# Fitting an antibody to the strands and loops of sensory rhodopsin transducer

This site on the bacterial sensory rhodopsin transducer posed a mixed chemical problem. Nonpolar side chains on its strands lay among charged groups, beside an alanine-rich loop that offered little but methyl groups and backbone. A binder had to cover the greasy surface without stranding polar groups away from water.

Target sequence: MTKHGAKIWYFVDGYLPEKIGSGPMEAHEALMILNPNAAAATVLLDFYFENKDPVKGIEVIVGAERVRALRLDHPGDIGDLKIPSLTQYSLRLRSDVDVVAQFGRLDTTQVNMAYYSCAGFCTSSENNEANK

Starting antibody Fv: VH: DVQLQESGPSLVKPSQTLSLTCSVTGDTRDLLSWSWIRKFPGNRLEYMGYVFTGIKARYNPSLKSRISITRDTSKNQYYLDLNSVTTEDTATYYCANRHGEYWGQGTLVTVSA VL: DIVLTQSPATLSVTPGNSVSLSCRASQSIGRALHWYQQKSHESPRLLIKAASQRTSGIPSRFSGSGSGTDFTLSINSVETEDFGMYFCQQAADAIFTFGGGTKLEIK

This is the structural model for those sequences.
């Protein structure tokens, strides 16, 4: 029968916008993680960059039957990692239980703003590749 | 079919480090988190902690400065190290996957002078 | 920390009668509650996950109920092989703590 999500997710197009504008909405990117299981999920986030080594193994706990919304522009949400604006990065999510994840960006550099949402790519391959 | 087997010493002296190995066989492709649990005389269970993929471990706060759980994925083994043991650490030690679907047989460790 | 309190500590029953075992959480854990059976000289066995879902091979005389803070394991028509220890375990948080256990023994 159909699984509810996956243990491995990729979101390949991170690019934090500049925080420009005078309106009430702040430019940002967010990772949303839904844990529909009746057991807490342990999640590791791995960040990949164009010109430096990846930062791997940032831990996030998503409680049983809970959601987490993580701000990629808030270092406190991602293990004190600081991602500069206008820097291309990609994100891999590894979870010990199946989760559902989604990525979004709000860009406020134009008055009418732009929102980008990505469902990502997930995989069910568990042959130790998740450890690398 | 997944099988777990604990191994290590049955007798450890106070102040020493208790070191146990869990050997895992079978299809573990969906099992990424591995835990240690112990049962005291008097039938009380304590969840000691777990390791996720050999990278990140979490421990029961009651043990935090004394416990280490690690994994060697090349050997399909994971380990418990419990430092500075006392007679109160005498228990049957079990390895299990985090969600409790598979358990080892358990190994009794006695801490005695 | 989430504390689970099981009651009673010991429950004596004549085979054929039915019993209920209680587990109470110090804060709401939704459905994130598991029940284990441990017979003499055996490893713990997962009976019920997610408060009410029997695992494969568990007889229908076992049932779980409750959510939030109050949970019950019921055994209809207790059989002689059912005697032993019963533990609840919370799975709502990273460290999956156990309750103190209930010993089910022959009256």
């Amino acid at each position: 029968m159909t699984k509810h999500g996956a243990k491995i997710w990729y979101f390949v197009d991170g690019y934090l916008p500049e925080k420009i504008g005078s309106g009430p909405m702040e430019a940002h990117e967010a990772l949303m993680i839904l844990n529909p299981n009746a057991a807490a999920a342990t999640v590791l986030l791995d960040f990949y960059f164009e010109n430096k080594d990846p930062v791997k193994g940032i831990e996030v706990i998503v409680g049983a039957e809970r959601v987490r919304a993580l701000r990629l522009d808030h270092p406190g949400d991602i293990g004190d990692l600081k991602i500069p604006s206008l820097t291309q990065y990609s994100l891999r999510l590894r979870s010990d239980v199946d989760v559902v994840a989604q990525f979004g960006r709000l860009d406020t550099t134009q008055v009418n703003m732009a929102y980008y949402s990505c469902a990502g790519f997930c995989t069910s391959s568990e042959n130790n590749e998740a450890n690398k | 079919d997944v099988q777990l087997q604990e191994s290590g010493p049955s007798l450890v002296k106070p102040s020493q480090t208790l070191s146990l190995t869990c050997s895992v066989t079978g299809d573990t492709r969906d099992l990424l988190s591995w835990s240690w649990i112990r049962k005291f005389p008097g039938n009380r269970l304590e969840y000691m902690g777990y390791v996720f993929t050999g990278i990140k471990a979490r421990y029961n706060p009651s043990l935090k400065s004394r416990i280490s759980i690690t994994r060697d994925t090349s050997k399909n083994q994971y380990y418990l190290d419990l430092n500075s043991v006392t007679t109160e650490d005498t228990a049957t030690y079990y390895c299990a996957n985090r969600h409790g679907e598979y358990w080892g047989q358990g190994t009794l460790v006695t801490v005695s002078a | 920390d989430i504390v689970l309190t099981q009651s009673p500590a010991t429950l004596s029953v004549t085979p054929g009668n039915s019993v209920s075992l209680s587990c109470r959480a110090s804060q709401s854990i939704g459905r994130a509650l598991h029940w284990y059976q441990q017979k003499s000289h055996e490893s713990p066995r997962l009976l019920i996950k997610a408060a009410s879902q029997r695992t494969s091979g568990i007889p229908s005389r076992f049932s779980g109920s409750g959510s939030g803070t109050d949970f019950t394991l019921s055994i209809n028509s207790v059989e002689t092989e059912d005697f032993g220890m019963y533990f609840c375990q919370q799975a709502a948080d990273a460290i999956f703590t156990f309750g103190g256990g209930t010993k089910l023994e022959i009256k």

Structures and outcomes alike were computed, so each verdict came from a prediction and not an assay. A script chose the substitutions, and each mutant was built on and compared with the best design so far, called the reference. Antibody residues are marked VH or VL and numbered sequentially along each chain; unmarked residues belong to the target.

## CDR-H2 and its neighbors against the strands

The first mutant combined VH R58Y with VL A92Q. VH Arg58 had formed a salt bridge with Glu59 and rested against Ile61, while VL Ala92 only grazed Ala40, Gly63 and Ala64. Computed binding went up, and both substitutions were kept. VH Tyr58 hydrogen-bonded to Glu59 and covered Thr42 and Ile61, while VL Gln92 bonded to the Ala64 backbone. VH Lys56 took over the salt bridge, and VH Arg98 gained a bond to the Ala40 backbone. Broader packing and added hydrogen bonds probably helped, though neither substitution was tested alone.

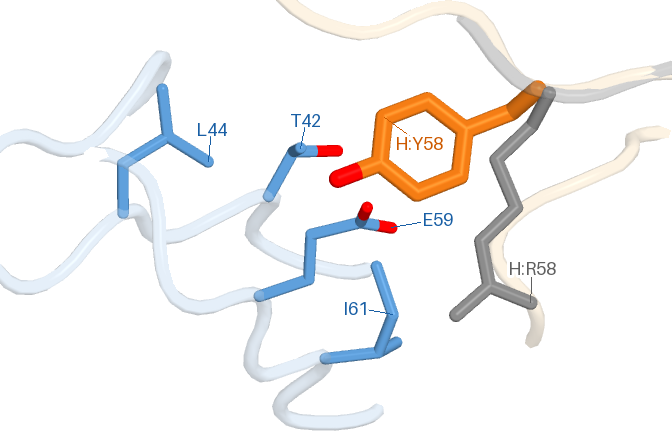
VH R58Y beside Thr42, Leu44, Glu59 and Ile61, with the old side chain gray, the new one orange and target residues blue. These views use one predicted model apiece and draw its polar contacts as dashes; some don't hold up in repeat predictions, and the text doesn't count them.

Next came VH I55P with VL K49R. VH Ile55 had leaned on Leu44, whereas VL Lys49, in the framework, had no consistent target contact. The pair was computed to be unfavorable and was dropped. The proline merely brushed Gly57, and the arginine found no steady partner. Uncovering Leu44 or constraining the loop could explain the decline.

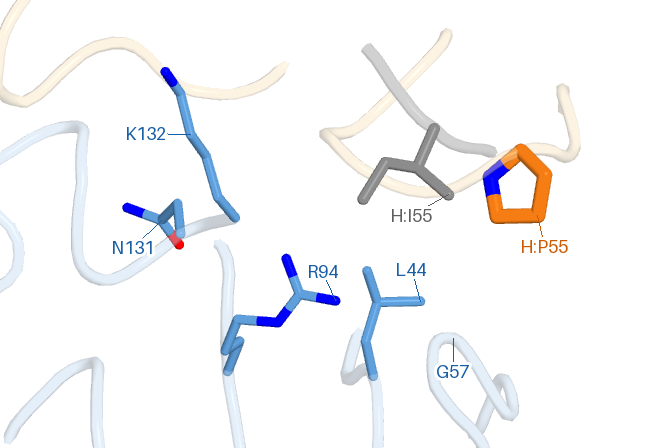
VH I55P near Leu44, Gly57 and Arg94.

VH L32N and VH F52Q changed a leucine touching Asp96 and a phenylalanine spanning Thr42, Val43, Leu44, Arg94, Ser95 and Asp96. Computed binding went down sharply, so the reference stayed. No reliable placement of the antibody emerged, leaving no new contacts to interpret. Two polar amides were plausibly poor replacements for nonpolar packing.

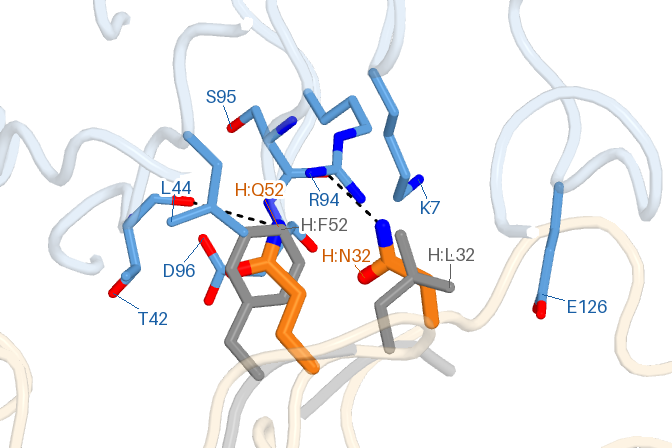
VH F52Q and VH L32N with Thr42, Leu44, Arg94, Ser95 and Asp96.

VH T53L replaced a threonine that had contacted Asn131. This was computed to be favorable and became the reference. The leucine lay against Arg94, whose long side chain offers hydrocarbon surface as well as charge, and that fit may explain the gain. Nearby, VH Asp30 formed a salt bridge with Lys7, which VH Leu32 now also touched.

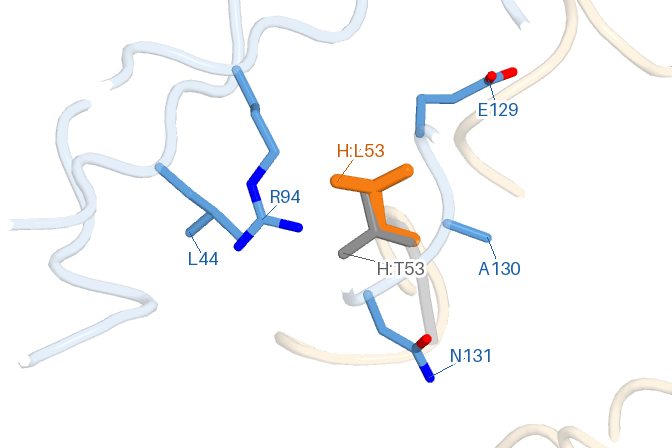
VH T53L near Leu44, Arg94 and Asn131.

VH F52V exchanged the ring lying across Thr42 to Leu44 and Arg94 to Asp96 for a small branched group. The result was a large fall in computed binding, and the phenylalanine stayed. Valine reached only Thr42. Hydrophobicity alone was apparently insufficient without the reach to span both segments.

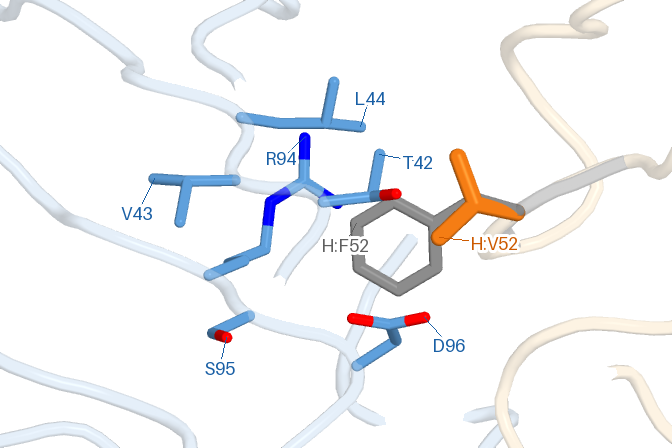
VH F52V against Thr42, Val43, Leu44, Arg94, Ser95 and Asp96.

Another mutant paired VH Y50T with VH L53H. The tyrosine had both touched and hydrogen-bonded to Thr42, and the leucine had covered Arg94. The combination was computed to be strongly unfavorable and was discarded. The modelled complex was too uncertain for contacts to explain the loss or apportion it.

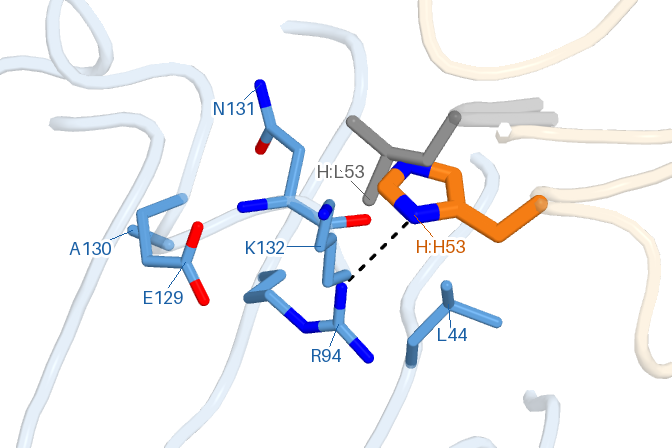
VH L53H near Leu44, Arg94 and Asn131.

VH Y50N with VH F52L altered both aromatics around Thr42, including the ring that extended to Arg94 and Ser95. Computed binding went down, leaving the reference in place. VH Asn50 made no lasting contact, while VH Leu52 kept Thr42, Val43, Leu44 and Asp96 but missed Arg94 and Ser95. Hydrogen bonds from VH Ser33 to Asp96 and VH Arg98 to Thr42 also disappeared. Leucine seemed only a partial stand-in for the ring, although its effect was not isolated.

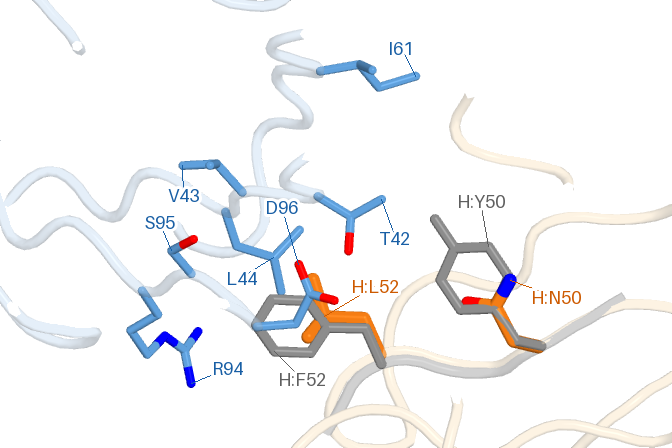
VH F52L and VH Y50N around Thr42, Leu44, Arg94 and Asp96.

VH Y50T was then combined with VL D93I, replacing the tyrosine bonded to Thr42 and an aspartate that skimmed Ala40. This mutant was computed to be unfavorable and was set aside. The isoleucine remained just as peripheral, the threonine had no stable contact, and VH Arg98 again lost its bond to Thr42. A short side chain at VH position 50 probably could not reach the strand.

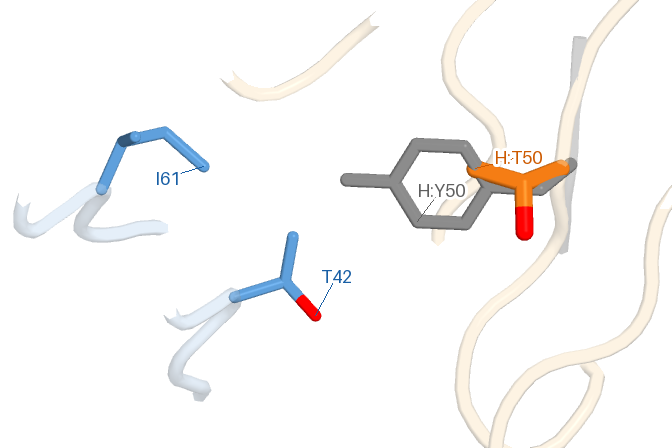
VH Y50T beside Thr42 and Ile61.

## CDR-H1 and CDR-H2 around Lys7 and Asp96

VH L32I swapped the leucine touching Lys7 and Asp96 for its isomer. Computed binding went down, and leucine was retained. Isoleucine kept only Asp96, while VH Asp30 lost its salt bridge and VH Ile55 left Leu44. Branching closer to the backbone may have disturbed how the loops sat.

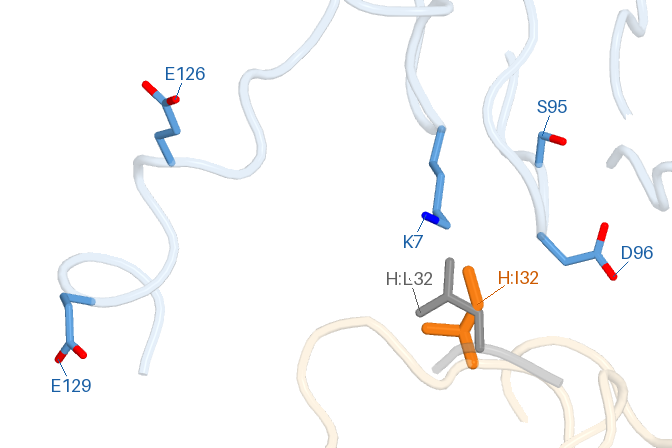
VH L32I near Lys7, Ser95 and Asp96.

VH F52L and VH L53Q changed adjacent residues that had both contacted Arg94, the phenylalanine as part of its wider patch. Together they were computed to be highly unfavorable, and neither was kept. VH Leu52 touched Thr42, Leu44 and Asp96, while VH Gln53 hydrogen-bonded to Arg94 and met Asn131. The new bond apparently could not repay the lost packing.

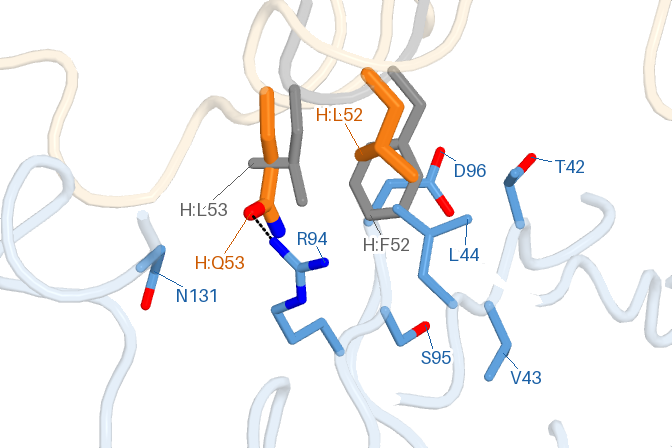
VH F52L and VH L53Q with Thr42, Leu44, Arg94, Asp96 and Asn131.

VH D30N accompanied VH F52N. The aspartate had paired with Lys7 while sitting near the like-charged Glu126, and the ring had bridged the Thr42 and Arg94 segments. Computed binding went down steeply, and the reference held. The antibody shifted: VH Asn52 touched Leu44 and bonded to Glu59, VH Asn30 rested on Lys7, and both VH Ser33 and VH Tyr50 lost their hydrogen bonds. This suggested that the ring had helped position its neighbors.

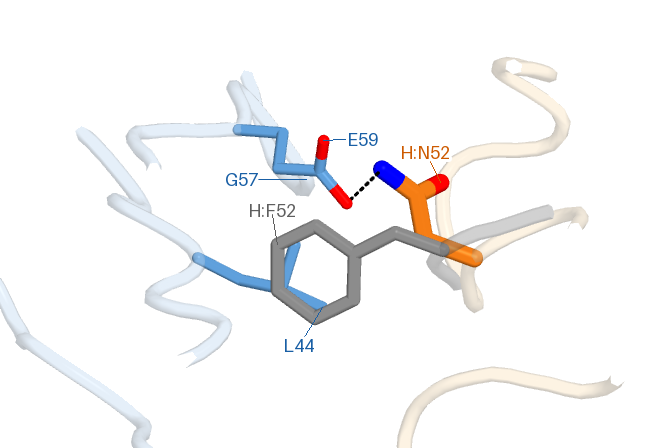
VH F52N near Leu44, Gly57 and Glu59, with the old binder laid onto the new pose.

## CDR-H3 and the charged edges

VH Y58H was tried with VH R98N. In the reference, the tyrosine lay against Thr42 and Glu59, while the arginine formed a salt bridge with Asp96 and hydrogen bonds to Thr42 and the Ala40 backbone. The mutant was computed to be unfavorable and was not adopted. VH His58 bonded to Glu59 and touched Ile61, but VH Asn98 scarcely reached Asp96. VH Tyr50 also lost its packing on Thr42, and VH Lys56 its salt bridge. Either substitution, or these indirect changes, could have been responsible.

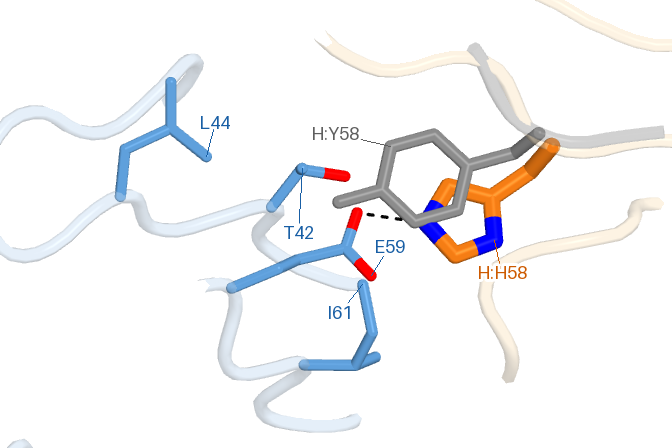
VH Y58H beside Thr42, Leu44, Glu59 and Ile61.

VH D30S and VL H34F replaced the salt-bridge partner of Lys7 and a histidine at the fringe of Ala38. Computed binding was essentially unchanged, so the reference stood. The serine only grazed Lys7, as the phenylalanine did Ala38 and Ala39. The bridge may have been worth little, or relief of repulsion from Glu126 may have offset its loss.

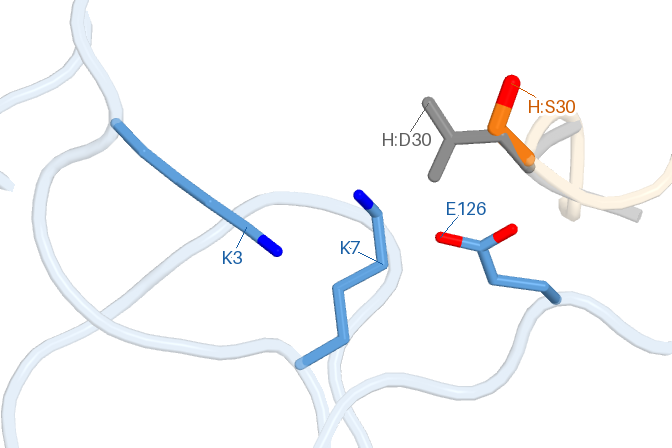
VH D30S near Lys3, Lys7 and Glu126.

VH R98H alone replaced the arginine linking Ala40, Thr42 and Asp96. It was computed to be about neutral, and arginine was retained. VH His98 hardly contacted Asp96, but neighboring VH His99 gained a hydrogen bond to it. That may have compensated, or the arginine's bonds may barely have repaid the cost of removing water from its charge.

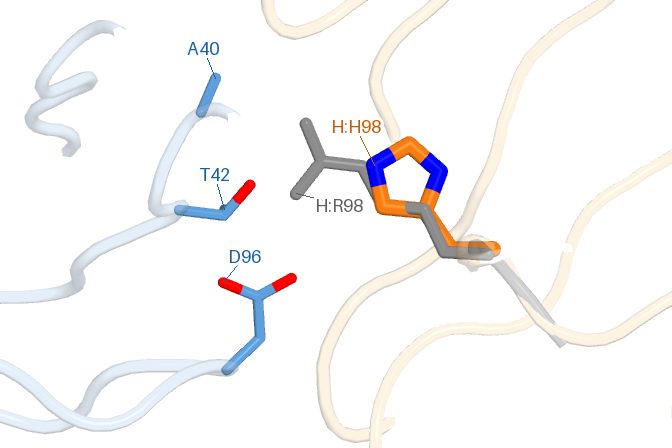
VH R98H with Ala40, Thr42 and Asp96.

VH K56V came with VH H99F. The lysine had lain against Leu44 and paired with Glu59, and the histidine had touched Val97. Computed binding went up, making this the reference. VH Val56 still contacted Leu44 and Glu59 without a salt bridge, and VH Phe99 spread across Ala39, Asp96 and Val97. VL Ala32 also met Ala38, and VL His34 bonded to its backbone. Closer coverage of the alanine-rich loop was a plausible cause, though the two substitutions were not separated.

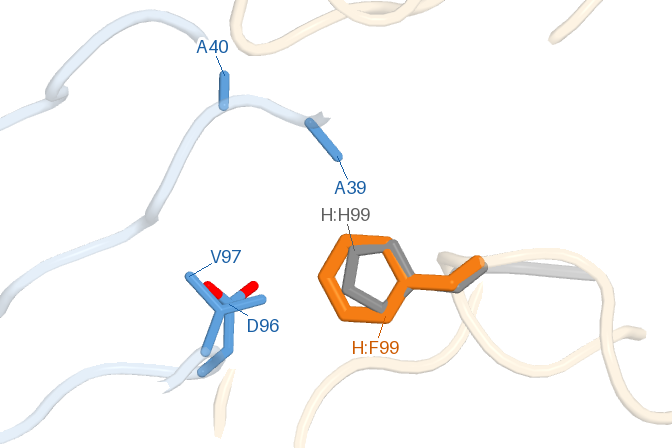
VH H99F against Ala39, Ala40, Asp96 and Val97.

## The whole interface

The best design carried VH T53L, K56V, R58Y and H99F, plus VL A92Q. Its computed binding was far above that of the starting antibody, and its interface was predicted with confidence.

Final sequence: VH: DVQLQESGPSLVKPSQTLSLTCSVTGDTRDLLSWSWIRKFPGNRLEYMGYVFLGIVAYYNPSLKSRISITRDTSKNQYYLDLNSVTTEDTATYYCANRFGEYWGQGTLVTVSA VL: DIVLTQSPATLSVTPGNSVSLSCRASQSIGRALHWYQQKSHESPRLLIKAASQRTSGIPSRFSGSGSGTDFTLSINSVETEDFGMYFCQQAQDAIFTFGGGTKLEIK

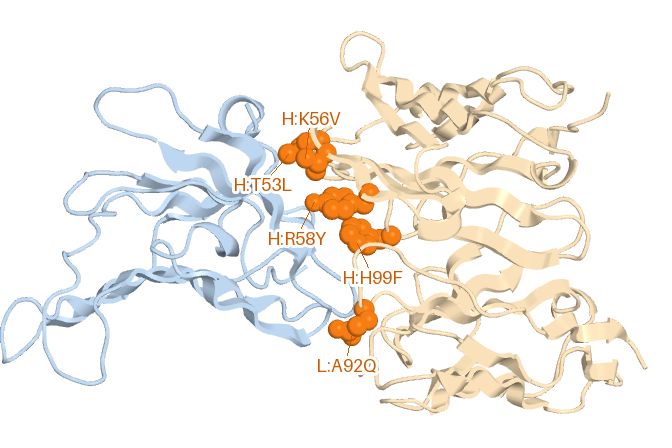
The final complex, with the target pale blue, the binder pale orange and side chains that differ from the start as orange spheres.

The predictions favored an aromatic core, above all VH Phe52 spanning Thr42 to Leu44 and Arg94 to Asp96, with VH Tyr50 bonding to Thr42. Every mutant that replaced either fared worse, although only VH position 52 was tested alone. Around that core they favored leucine at VH position 53 against Arg94, and leucine over isoleucine at VH position 32 against Asp96.

Paired substitutions gave less direct support for VH Tyr58 at Glu59 and Ile61, aliphatic residues at VH positions 55 and 56 over Leu44, VH Phe99 across Ala39 and Val97, and VL Gln92 at the Ala64 backbone. Individual salt bridges appeared negotiable, since those from VH positions 30, 56, 58 and 98 were each removed in some mutant without a net computed penalty. Overall, the predictions favored broad, well-fitted nonpolar contact edged with hydrogen bonds, and argued against shrinking the core aromatics or trading their packing for small polar side chains.